Biochemist: The target is riboflavin kinase from Candidatus Uhrbacteria.

Target sequence: MKISGIVQKGQQRARDFGYPTANIHLDSYNKEPGTYAAHATVFGSTYPAAAYISKRHGAWMCEVHLFDVEMNLYGAEMTVDLLSHVSPIDPFESRQQMQKKIHKDMRDVRFFHNP

Starting minibinder: SEEEVEELYKKAKSEPKSPEEAIEALEELEKYVEENYGDSEFARIMLNLIKLTLSYLEYKLEKLAQ

The predicted pose of the binder on its target:
Amino acid sequence: MKISGIVQKGQQRARDFGYPTANIHLDSYNKEPGTYAAHATVFGSTYPAAAYISKRHGAWMCEVHLFDVEMNLYGAEMTVDLLSHVSPIDPFESRQQMQKKIHKDMRDVRFFHNP
Amino acid sequence: SEEEVEELYKKAKSEPKSPEEAIEALEELEKYVEENYGDSEFARIMLNLIKLTLSYLEYKLEKLAQ
């Protein structure tokens, strides 16, 4: 499934754990929320990525981390191709549990891209 | 204190009588953290934790309504 949008500022679920994200608002979304292995296309190039999809106040958001890339993406148009659902949305009991889950999900997505 | 905020978060998840009540408690805590801790590292991490849990609860309520 492909989604597209302009990279905006927004929630940075994983930034303080080492995974800064590009944020895209979604007009609609009809699949499972959570963490996906994905391909992100921006500036004419395609990169392995992790996409986190969630909804708050009726609005869907996609937070995309491009692996091993350091670029200012603010204001760019990005297309995200969702490849595999890796993990559901889960509540966390603590900050430590949240950090562990995010690292695990990113590790699983990396493995998806490079088994 | 930061420790009291973390304890309130855990209570809001574990003690509510309904998902709607858990949402109300977490939204109140979200506002408290924003107002009292500003842009600190603690605030950023705790707000992300709260918002993720709110997203989970909103999704679950929508599925129950279907």

Structural biologist: All structures and effects on binding here are computed, not measured.

Biochemist: What happens in the first trial, with the binder replacements E6→K/R44→N/Y56→W/E58→S?

Structural biologist: E6, R44 and E58 form salt bridges with target R95, D16 and R56, respectively, while Y56 rests against target I89 to P91. The variant ranks worse and cannot be placed reliably. Removing three charge pairs is a plausible cause.

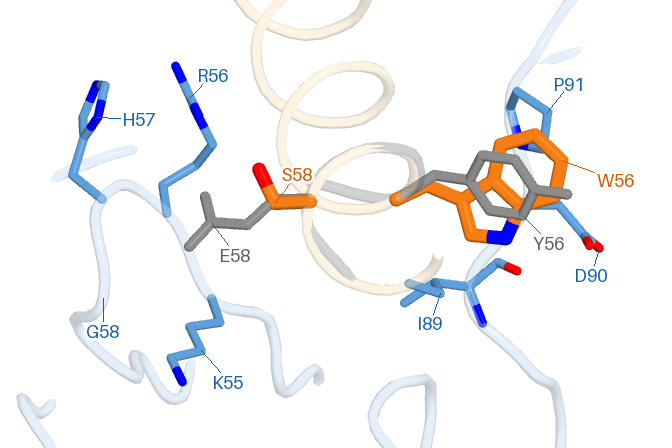
Y56→W and E58→S overlaid on the earlier pose near target R56 and I89 to P91, with old side chains gray, new ones orange and target residues blue. Only one of the repeated predictions is pictured each time, with dashes for its possible hydrogen bonds; the discussion ignores those that don't recur across predictions.

Biochemist: And K13→G/M46→A/L54→F/Y59→F?

Structural biologist: K13 touches target P91 and F92, M46 meets R95, L54 meets R56, and Y59 hydrogen-bonds to E32. The set is predicted to weaken binding, leaving the pose uncertain. Two side chains shrink and a hydroxyl disappears, but their effects cannot be separated.

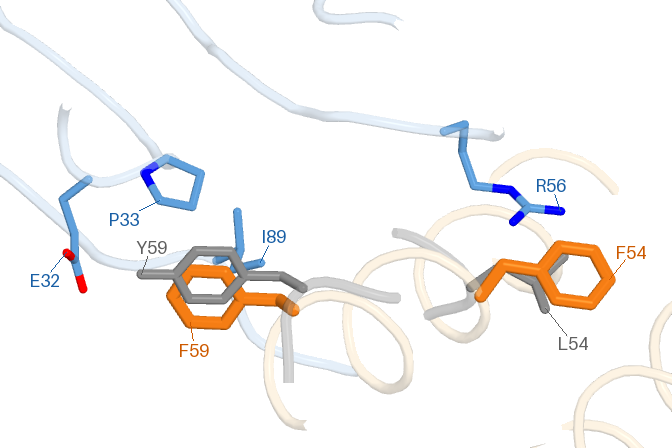
Y59→F and L54→F overlaid on the earlier pose beside target E32, P33, R56 and I89.

Biochemist: What about Y9→F/L49→M/T53→N/L54→F?

Structural biologist: Y9 hydrogen-bonds to the backbone of target F92, and L49 nestles among F92, S94, R95 and M98. T53 grazes the target's P91 and F92, and L54 lies against its R56. This combination is predicted to destabilize the complex. No dependable pose emerges, though phenylalanine cannot make Y9's hydrogen bond, which may matter.

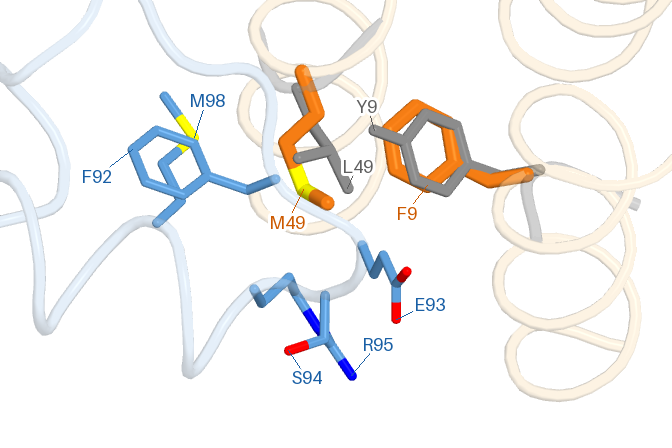
L49→M and Y9→F beside target F92 to R95 and M98.

Biochemist: How does E6→L fare alone?

Structural biologist: E6, on the first helix, pairs with target R95. Leucine is predicted to be damaging, and the binder's placement becomes doubtful. With nothing else changed, the lost charge pairing is the likely reason.

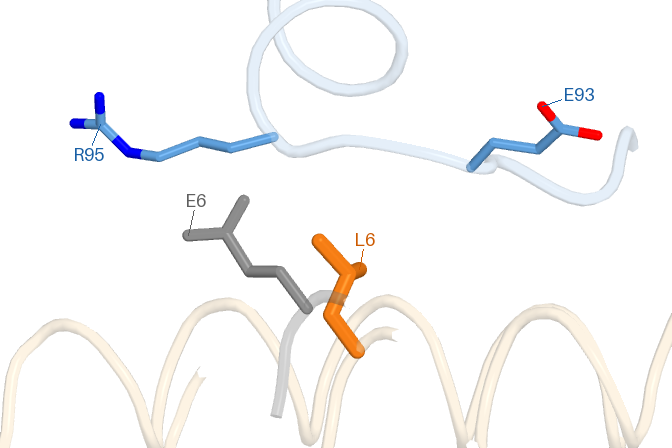
E6→L near target E93 and R95.

Biochemist: And L49→A alone?

Structural biologist: L49 reaches from the third helix toward target F92 and M98. Alanine ranks worse, with no trustworthy pose. Its methyl group probably leaves that hydrophobic patch underfilled.

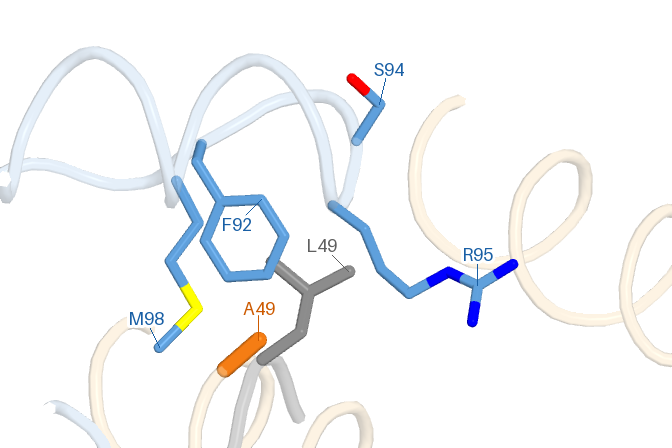
L49→A beside target F92, S94, R95 and M98.

Biochemist: What comes of E6→L/K13→L/L52→Y/E58→D?

Structural biologist: E6 and E58 pair with target R95 and R56, K13 touches the target's P91 and F92, and L52 contacts its R13, Y52, F92 and M98. Predicted binding weakens and the pose is unresolved. E6→L is unfavorable by itself, so this says little about the other replacements.

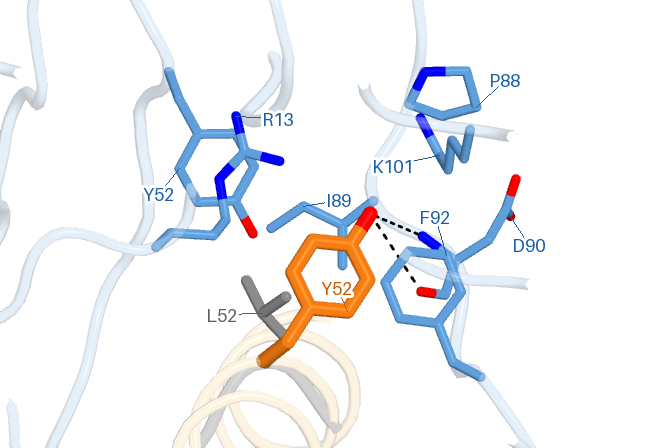
L52→Y among target R13, Y52, I89, D90 and F92.

Biochemist: How about I45→V/E62→D?

Structural biologist: I45 sits against target D16 and R95, and E62 forms a salt bridge with target K55. The pair is predicted to be tolerated, ranking about the same, so the starting design stays. Both shorter side chains keep those partners, which probably explains it, and binder F42 now touches target R95.

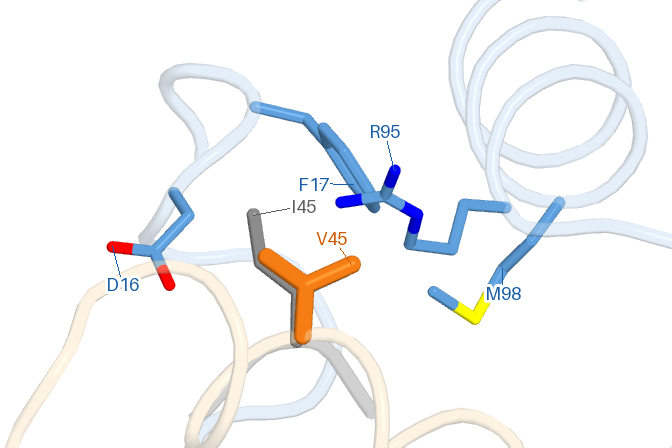
I45→V near target D16, F17, R95 and M98.

Biochemist: What does N48→Y do?

Structural biologist: N48 hydrogen-bonds to the backbone of target Q12 and touches target R13. Tyrosine is predicted to strengthen binding, and this becomes the best design so far. Its ring contacts target R13, F17, M98 and I102, while its hydroxyl hydrogen-bonds to E63. Binder K51 also gains a salt bridge to E63, though binder L52 loses touch with target R13. Tyrosine seems to suit a hydrophobic pocket with a polar edge that asparagine cannot reach.

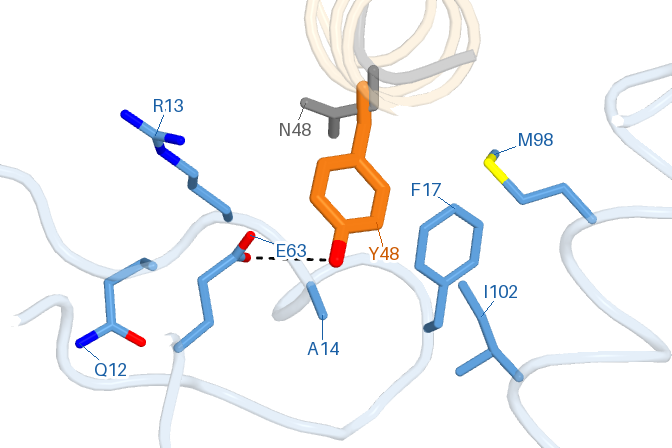
N48→Y among target Q12, R13, F17, E63, M98 and I102.

Biochemist: Building on that, what about E41→Q/R44→I/E58→D/Y59→R?

Structural biologist: E41 lies near the like-charged target D16, with which R44 pairs. E58 engages target R56 and the backbone of H57 and G58, and Y59 contacts target E32, P33 and I89. The variant ranks far worse and has no reliable placement. Losing R44's charge and Y59's ring while shortening E58 may outweigh any relief from repulsion.

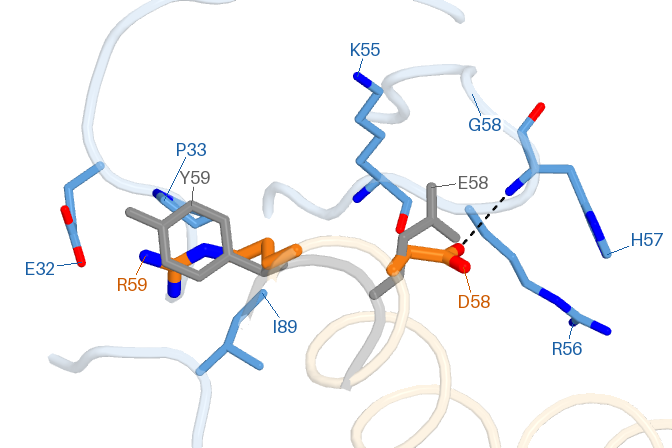
E58→D and Y59→R near target E32, P33, K55 to G58 and I89.

Biochemist: And E27→D/E58→L?

Structural biologist: Both glutamates form salt bridges with target R56. Replacing them is predicted to destabilize the complex severely. The pose is uncertain, but aspartate has less reach and leucine has no charge, so R56 may lose both partners.

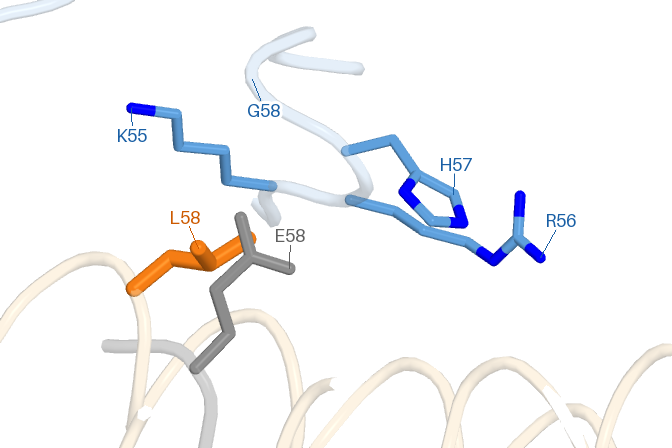
E58→L beside target K55 to G58.

Biochemist: What happens with K13→R/I45→S?

Structural biologist: In the best design so far, K13 touches target F92 and pairs with E93, while I45 contacts target D16, F17 and R95. The two together are predicted to be advantageous and are carried forward. The new arginine hydrogen-bonds to the target's F92 backbone and rests against E93. The serine hydrogen-bonds to target R95, and binder Y48 gains contact with target A14. The added hydrogen bonds may account for the gain, though neither replacement is tested alone.

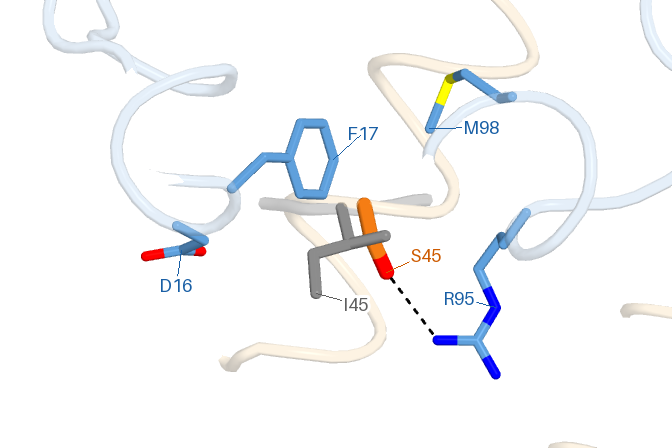
I45→S near target D16, F17, R95 and M98.

Biochemist: How does K10→A/R13→F/L54→F/Y59→E turn out?

Structural biologist: K10 just brushes target E93, and binder R13 hydrogen-bonds to the target's F92 backbone. L54 meets target R56, and Y59 hydrogen-bonds to target E32. A large loss of binding is predicted, with no clear pose. Phenylalanine cannot supply arginine's hydrogen bond, and a glutamate at 59 could repel E32.

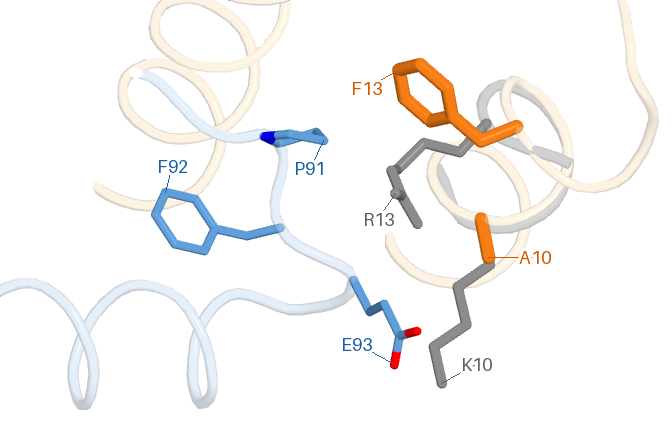
R13→F and K10→A overlaid on the earlier pose near target P91, F92 and E93.

Biochemist: And E6→M/F42→D/L47→D/L54→D?

Structural biologist: E6 pairs with target R95, while F42, L47 and L54 lean on target R95, R13 and R56, respectively. This ranks much worse, and the binder's position is unsettled. Besides removing E6's charge, it puts three aspartates into a helix, where they are generally unfavorable. These arginines may also be better served by nonpolar contact along their side chains.

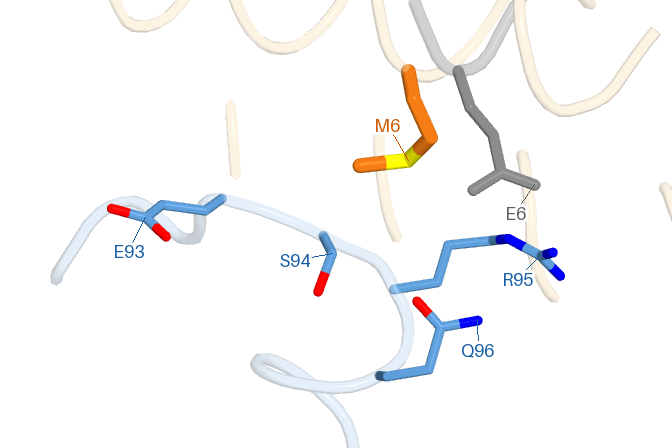
E6→M overlaid on the earlier pose near target E93 to Q96.

Biochemist: What about L26→F/L52→F/S55→V/L64→E?

Structural biologist: L26 and L64 have no lasting target contact. L52 touches the target's Y52, F92 and M98, and S55 hydrogen-bonds to its K55 backbone and touches R56. The set is predicted to stabilize the complex and becomes the best design so far. F52 additionally reaches target I102, and V55 contacts target S54, R56 and I89, while positions 26 and 64 stay clear. Fuller nonpolar packing may outweigh the lost hydrogen bonds from S55 and from binder Y59 to target E32, although no single replacement can take the credit.

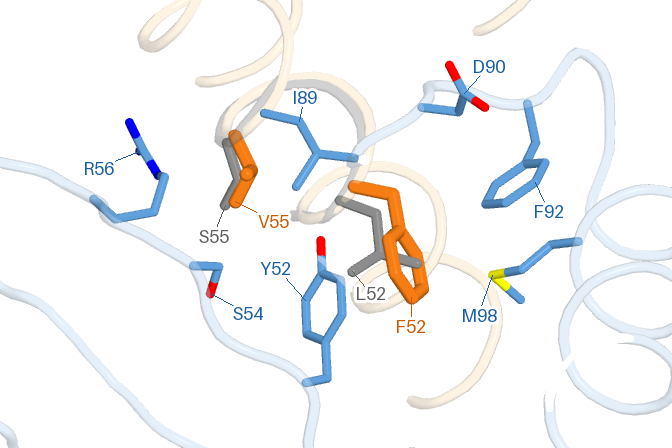
L52→F and S55→V among target Y52, S54, R56, I89, F92 and M98.

Biochemist: What follows from E34→I/E41→A/Y48→K/E58→M?

Structural biologist: E34 skims target R13, and E41 sits near target D16. Y48 fills the pocket by target F17, M98 and I102, and E58 pairs with target R56. The change is predicted to be highly damaging, and the binder adopts a different pose. K48 pairs with target E63 but approaches the positive R56, while M58 ends up against target M98, Q99 and I102. Losing both the ring and the glutamate probably frees the binder to shift.

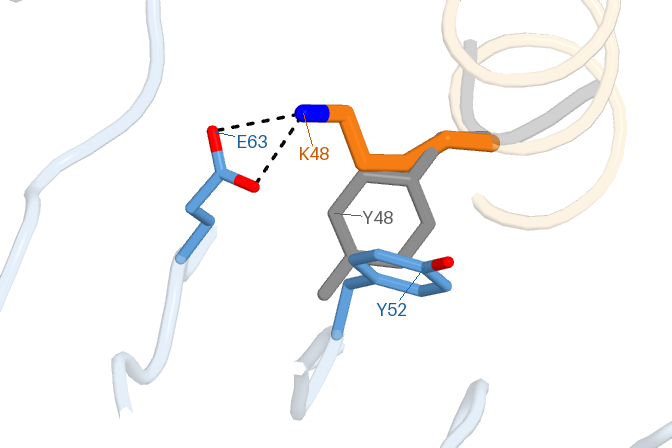
Y48→K near target Y52 and E63, with the old binder overlaid on the new pose.

Biochemist: And S45→T/L49→A/F52→K/L54→F?

Structural biologist: S45 hydrogen-bonds to target R95, L49 and F52 both contact target F92 and M98, and L54 touches target R56. The result ranks far worse. T45 keeps the hydrogen bond and F54 still meets R56, but A49 loses target F92 and S94, and K52 loses target Y52. Binder E27's salt bridge also goes. Poorer packing and a charge in the hydrophobic patch are likely causes, consistent with L49→A alone.

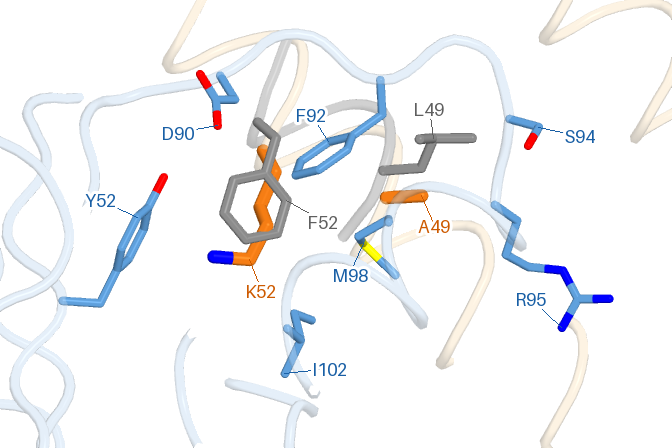
F52→K and L49→A among target Y52, F92, S94, R95, M98 and I102.

Biochemist: Which design is best overall?

Structural biologist: The one combining N48→Y, K13→R/I45→S and L26→F/L52→F/S55→V/L64→E. It ranks far better than the start, and its predicted interface is confident.

Final sequence: SEEEVEELYKKARSEPKSPEEAIEAFEELEKYVEENYGDSEFARSMLYLIKFTLVYLEYKLEKEAQ

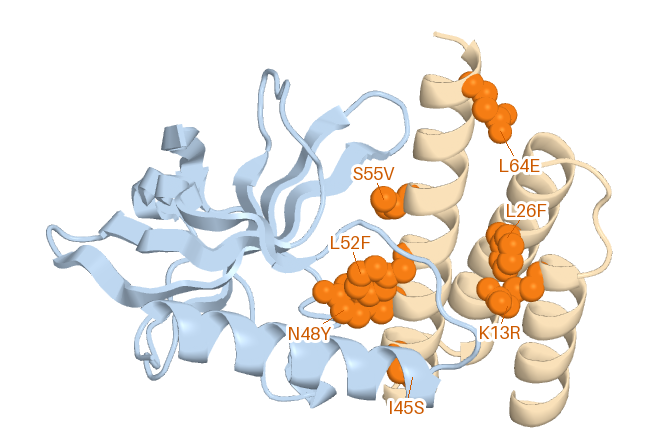
The final complex, with the target pale blue, the binder pale orange and side chains that differ from the start as orange spheres.

Biochemist: So what does this target want from a binder?

Structural biologist: The predictions favor large hydrophobic side chains along the binder's third helix, covering target F17, Y52, F92, M98 and I102. Tyrosine at 48, which also bonds to target E63, and leucine at 49 have the most direct support. Phenylalanine at 52 and valine at 55 are favored as part of a group.

Around that center, the predictions favor glutamate at 6 for target R95. With less isolated evidence, they favor glutamates at 27 and 58 for target R56, hydrogen-bond donors at 9 and 13 for the target's F92 backbone, and a small polar residue at 45 for target R95. Position 62 accepts either acidic residue opposite target K55.

They argue against shrinking L49, putting lysine at 48 or 52, and removing the acidic partners of target R95 and R56.